A two-helix minibinder against an Oenococcus oeni DUF2785 protein

The starting design is a 64-residue minibinder that lays two helices against a largely helical face of a DUF2785 domain-containing protein from Oenococcus oeni. Every structure and outcome here is computed, and none rests on a binding measurement.

Target: MSIVYLSSEKDFRGFVSGKGWEHTVAHGSDFLAASIRNPLFPLDMVDKSFKVFFYILNQLETAFVDNEEQRISFALISALESNKIIETEFVDYLLKLNESRWTSFSFSNQRSCYQMNVWICILQNAYFMLNQKFFLTRKTINKLIQNYYKKEGYAFSD

Starting design: MTDDDIRRLAAIMIRLNADKVDPDATLDEQVEYFREEAGGLFRALGVSDDTLREMIRELLEERR

Predicted structure:
């Protein structure tokens, strides 16, 4: 039997001191991104990849603490940047994920607040990681983030 | 996602990342490598670690 060490990078048998399953989400997101970027990744599996992230967000009980958002952001944009999905379809998936987060959101529900915080962080990272040529996607993400700020009570000049 | 979708996603991820596995790795070592890399994603889909190990082993054996 292998001895489990409490290093920041090791997960074993579903228990990691203070890290839980969320750490393996970062590794899994990198693994999925590599798969999507591979020329042999089947186009008909792109929508299944987006469903994985829908389920991840729904399963979160707390916020991430180890930069998992940027790993998820990279995986999400990988389909668009590797030409596995056209931009209008990618935008449609972002809008669906955003609507799902707001449908589940309540200021009085701590779990929903954590899930929203993670989602907005994913959008923020995606905006800055994404190639600037994807104008529609970047505009959409900016609008979603600005709408979030407005709902939090901030006012910004247009 | 159906059980078939989940199994197909796992198969694709294993196939497309096979070059990342130590060429001297035993079957058990390969199973644990893919479980560690993919575990969080499949747990979010409702797949237990034991089920994931069994599925990965079957998929690796099918490639042999």

The binder's first helix runs past target K48, M45 and F41 to F31, while its second crosses from F31 over G28 to Y55 and I56. Each design is compared with the template, the best sequence so far, and its swaps are kept only if it improves on that template.

The first design is M13L/N17F. Binder M13 rests on target F31 and L32, while N17 touches F31 and hydrogen-bonds to S35. The pair is predicted to destabilize the complex greatly. L13 reaches only F31, and F17 meets F31 and A34 but cannot make the hydrogen bond. Either loss could be responsible.

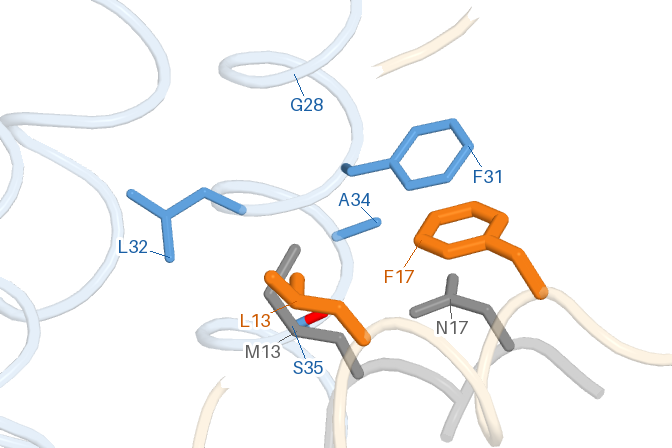
M13L/N17F near target F31, L32 and S35, with old side chains gray, new ones orange and target residues blue. Dashes in these pictures mark polar contacts in a single prediction; the text counts only contacts that most of the models share.

In L16E/E37F, binder L16 starts against target S35, N38, L40 and F41, and E37 against F31, with a backbone hydrogen bond to G28. Strong destabilization is predicted. E16 hydrogen-bonds to N38 but leaves L40 and F41, while F37 adds contact with H27. A charge beside nonpolar residues may be costly, though the swaps are not tested separately.

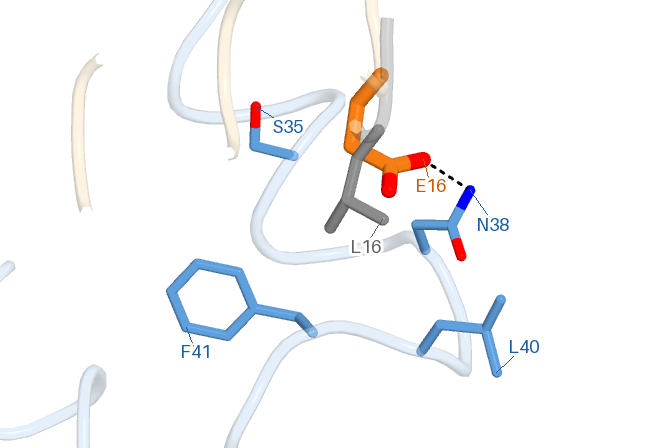
L16E with target S35, N38, L40 and F41.

L41H replaces a binder leucine lying on target G28, L32 and V52. Predicted stability is about the same. The histidine hydrogen-bonds to S29 and the V25 backbone and reaches F53 and I56, but the cost of burying a polar ring may cancel these gains.

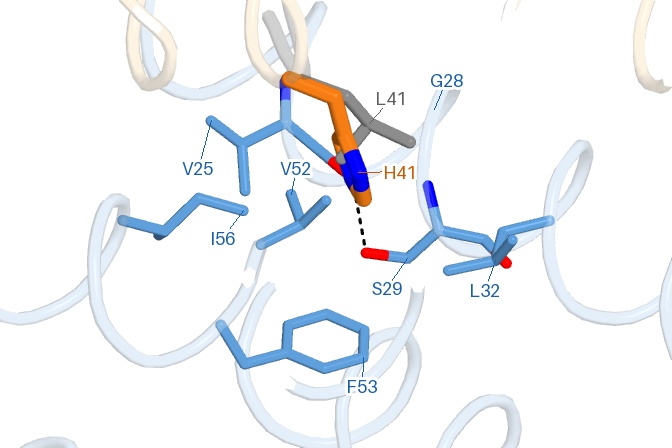
L41H among target V25, G28, S29 and V52.

L45V shortens a binder side chain that touches target V52 and Y55. The complex is predicted to be about as stable as before. Valine keeps only Y55, while binder M1 picks up V52, perhaps compensating.

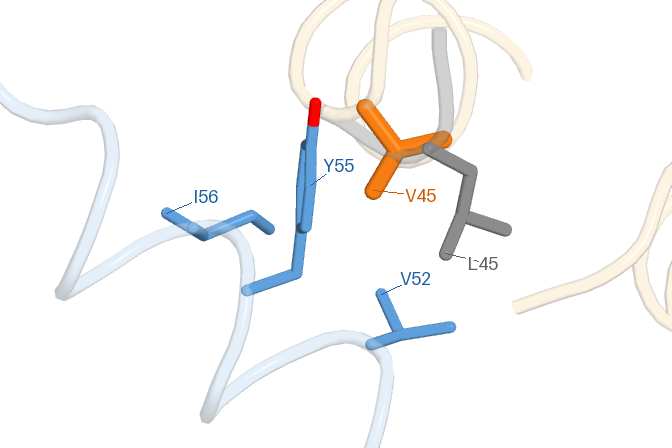
L45V beside target V52, Y55 and I56.

Binder L9, which sits against target M45, becomes lysine in L9K. This is predicted to destabilize the complex severely, and no reliable binding pose emerges. A plausible cause is a positive charge forced onto a nonpolar patch near target K48.

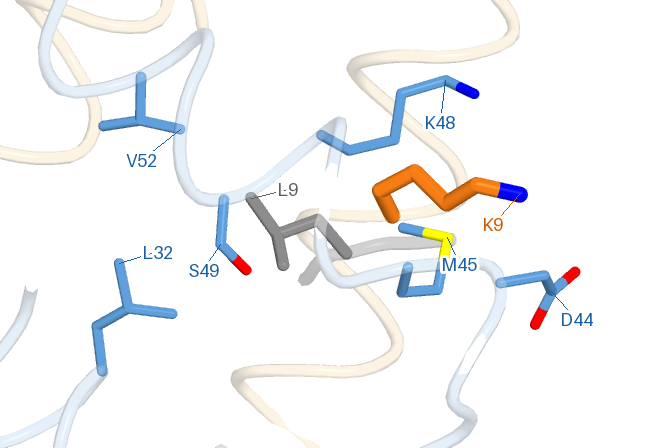
L9K laid onto the template's pose, near target M45, K48 and V52.

A44S adds a hydroxyl to a binder alanine nestled against target Y55 and I56. The prediction shows no appreciable change. Serine keeps both contacts, and the binder's G40 backbone gains a hydrogen bond to target W21, so a small polar group seems tolerable here.

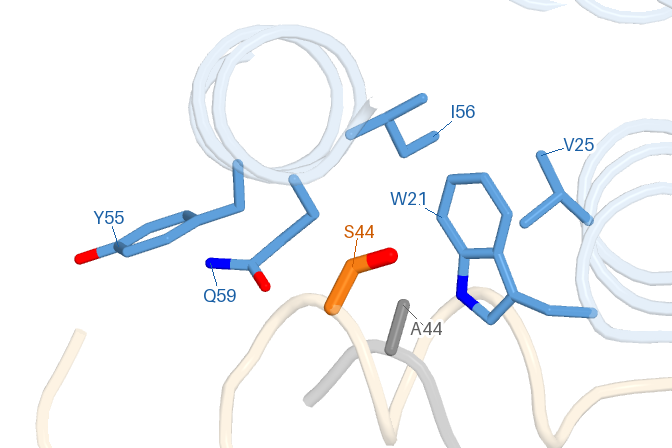
A44S near target W21, Y55 and I56.

A44K puts a long, charged side chain at the same site by target Y55 and I56. It is predicted to destabilize the complex. Lysine touches V25 and I56 but loses Y55, and its charge probably suits these nonpolar surroundings poorly.

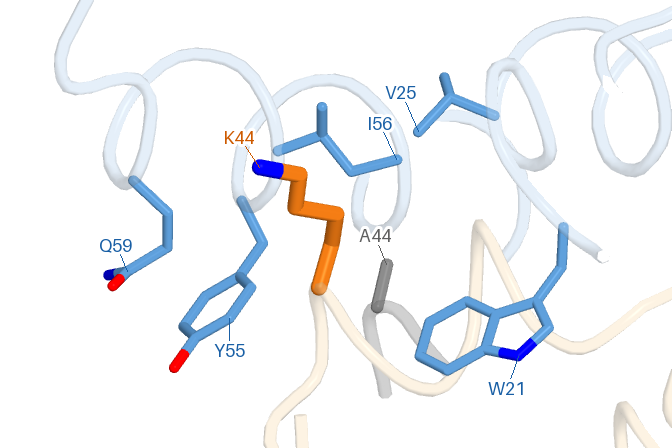
A44K near target V25, Y55 and I56.

A38L/G40W enlarges binder A38, which grazes target G28, and G40, whose backbone hydrogen-bonds to T24. The pair leaves predicted stability essentially unchanged. L38 finds no lasting partner, while W40 covers T24, V25, G28 and I56. Losses elsewhere, including binder D5's salt bridge to target K48, may offset the added surface.

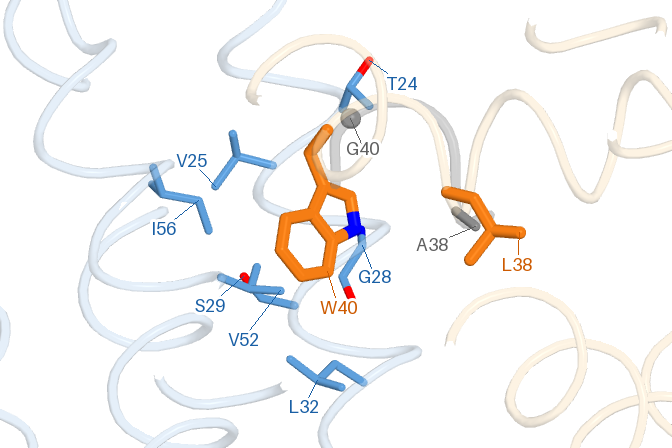
A38L/G40W with target T24, V25, G28 and I56.

A44I gives the binder a branched hydrocarbon where alanine meets target Y55 and I56. It is predicted neither to stabilize nor to destabilize the complex. Isoleucine keeps those contacts and adds V25 and Q59, suggesting room for bulk but no automatic reward for it.

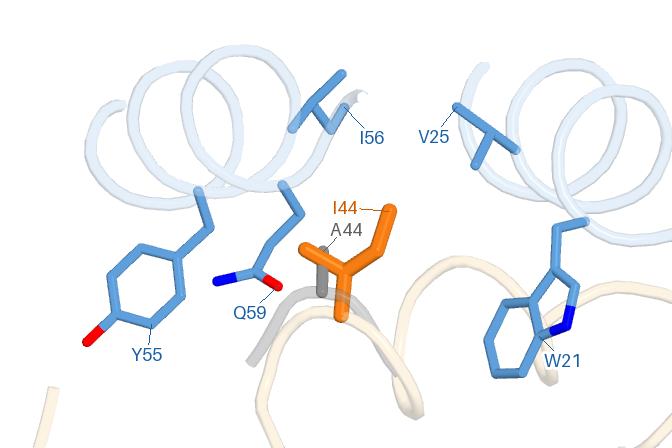
A44I among target V25, Y55, I56 and Q59.

With I12F, an aromatic ring replaces the binder isoleucine that lies on target F41, P42 and M45. Predicted stability hardly moves. The ring leaves M45 and extends to S35, N38 and L40, while binder L16 loses L40 and F41. Packing appears to be redistributed rather than improved.

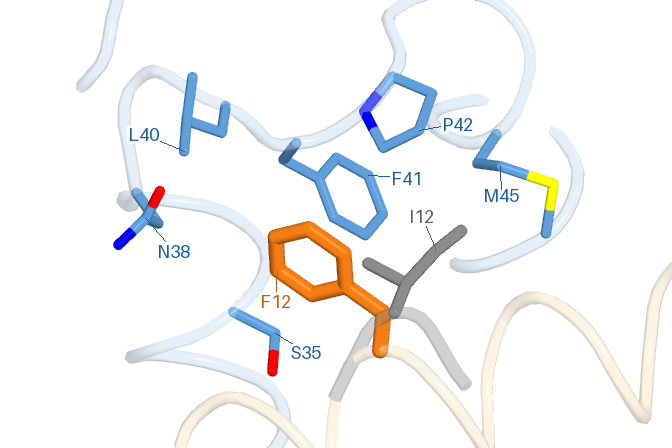
I12F near target N38, L40, F41 and P42.

L41I moves the branch point of the binder side chain resting on target G28, L32 and V52. The swap is predicted to stabilize the complex greatly, and this design becomes the template. Isoleucine keeps G28 and V52 but drops L32, and binder E37 gains a hydrogen bond to target H27. Its shape may seat the helix better, although the contacts alone do not explain so large a gain.

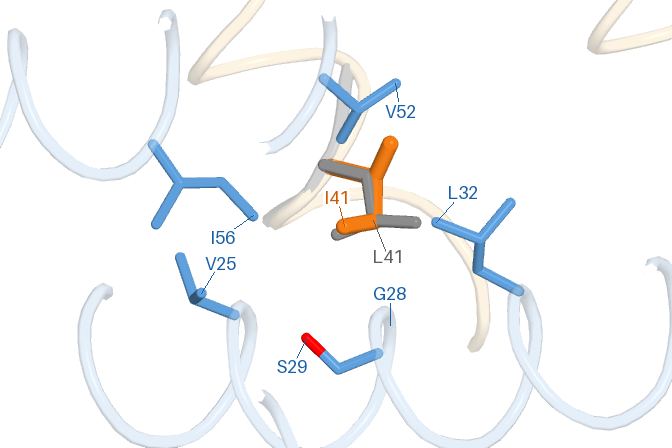
L41I among target G28, L32 and V52.

R8K/M13E alters binder R8, which forms a salt bridge with target D44 and leans on M45, and M13, which covers F31 and L32. The predicted result is a heavily destabilized complex with no dependable pose. Lysine retains the positive charge, so glutamate on a nonpolar patch is the likelier culprit, but neither swap is isolated.

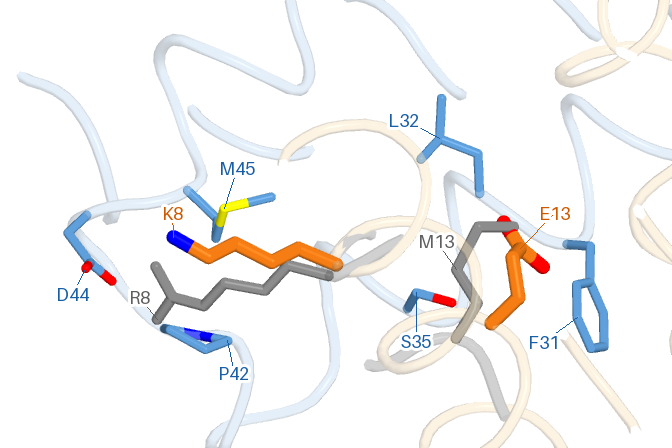
R8K/M13E laid onto the template's pose, near target F31, L32, D44 and M45.

L16G/E36D removes the binder side chain touching target S35, N38, L40 and F41, and shortens E36, which has no regular partner. Little change in stability is predicted. Both new residues only brush the target, but binder R15 and N17 gain hydrogen bonds to the backbone of target L40 and F31, respectively. These may compensate, and they suggest that missing leucine contacts alone do not explain L16E/E37F.

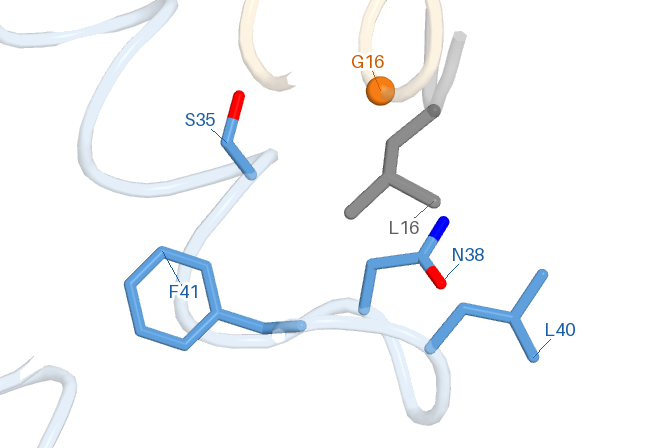
L16G beside target S35, N38, L40 and F41.

In D5H/K20R, binder D5 begins in a salt bridge with target K48, and K20 just skims A34. Together the swaps are predicted to destabilize the complex. H5 still touches K48 but lacks the charge pairing, while R20 stays peripheral. The lost bridge is a possible cause, though A38L/G40W loses it without a net penalty.

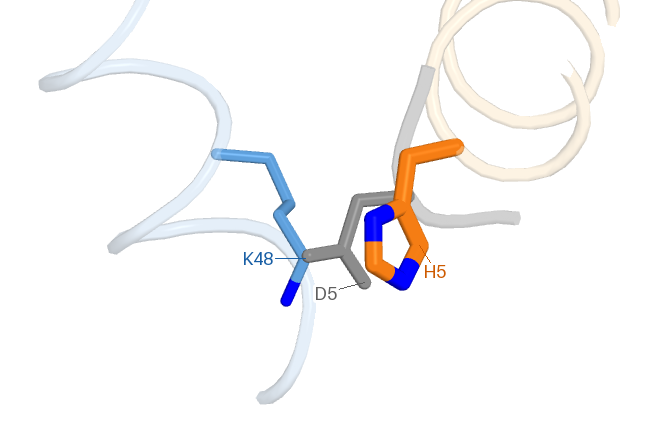
D5H next to target K48.

R43L replaces a binder arginine lying against target W21. The predicted effect is negligible. Leucine touches target F15 instead, apparently trading one aromatic partner for another.

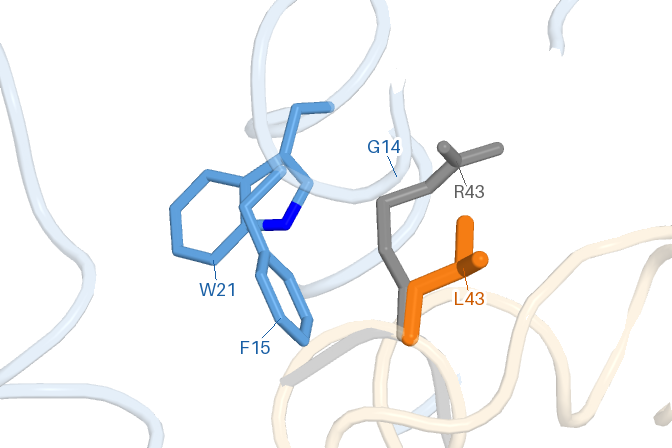
R43L near target F15 and W21, with the template laid onto the new pose.

I12E/A44V changes binder I12, on target F41, P42 and M45, together with A44, on Y55 and I56. The pair is predicted to stabilize the complex, and both swaps are kept. E12 touches only P42, whereas V44 adds W21 and Q59 to alanine's contacts. Binder R15 also hydrogen-bonds to the target's L40 backbone, and the L16 backbone to N38. Valine may fill its site snugly, or the first helix may settle better against the loop; neither swap can take sole credit.

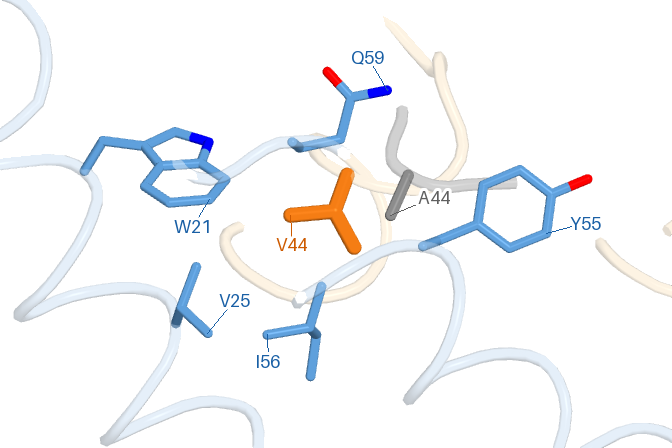
A44V among target W21, Y55, I56 and Q59.

This design, I12E/L41I/A44V relative to the start, is the best overall. It is predicted to form a far more stable complex than the starting design, with a confidently modelled interface.

Final design: MTDDDIRRLAAEMIRLNADKVDPDATLDEQVEYFREEAGGIFRVLGVSDDTLREMIRELLEERR

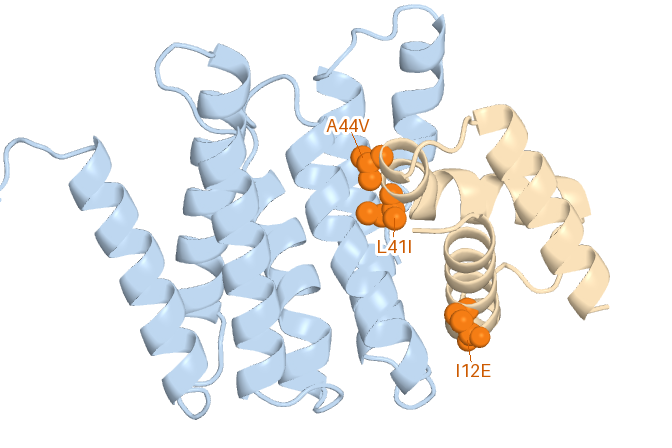
The whole final complex, with the target pale blue, the binder pale orange and the side chains of I12E/L41I/A44V as orange spheres.

Against this target, the predictions favor nonpolar side chains at the center of both binder helices. The clearest preference is isoleucine at binder position 41, over target G28 and V52. Leucine at 9 should stay on target M45, and methionine at 13 on F31 and L32, though the evidence for methionine comes from paired swaps. Position 44, facing target Y55 and I56, accepts small or branched uncharged residues, with valine in the best design. The polar contacts worth keeping, again judged from paired swaps, join binder D5, R8, N17 and E37 to target K48, D44, S35 and H27, respectively. Binder positions 12, 43 and 45 appear more forgiving. The predictions argue against lysine at 9 or 44 and, less certainly, glutamate at 13 or 16, and they give no reason to add bulk merely to touch more of the target.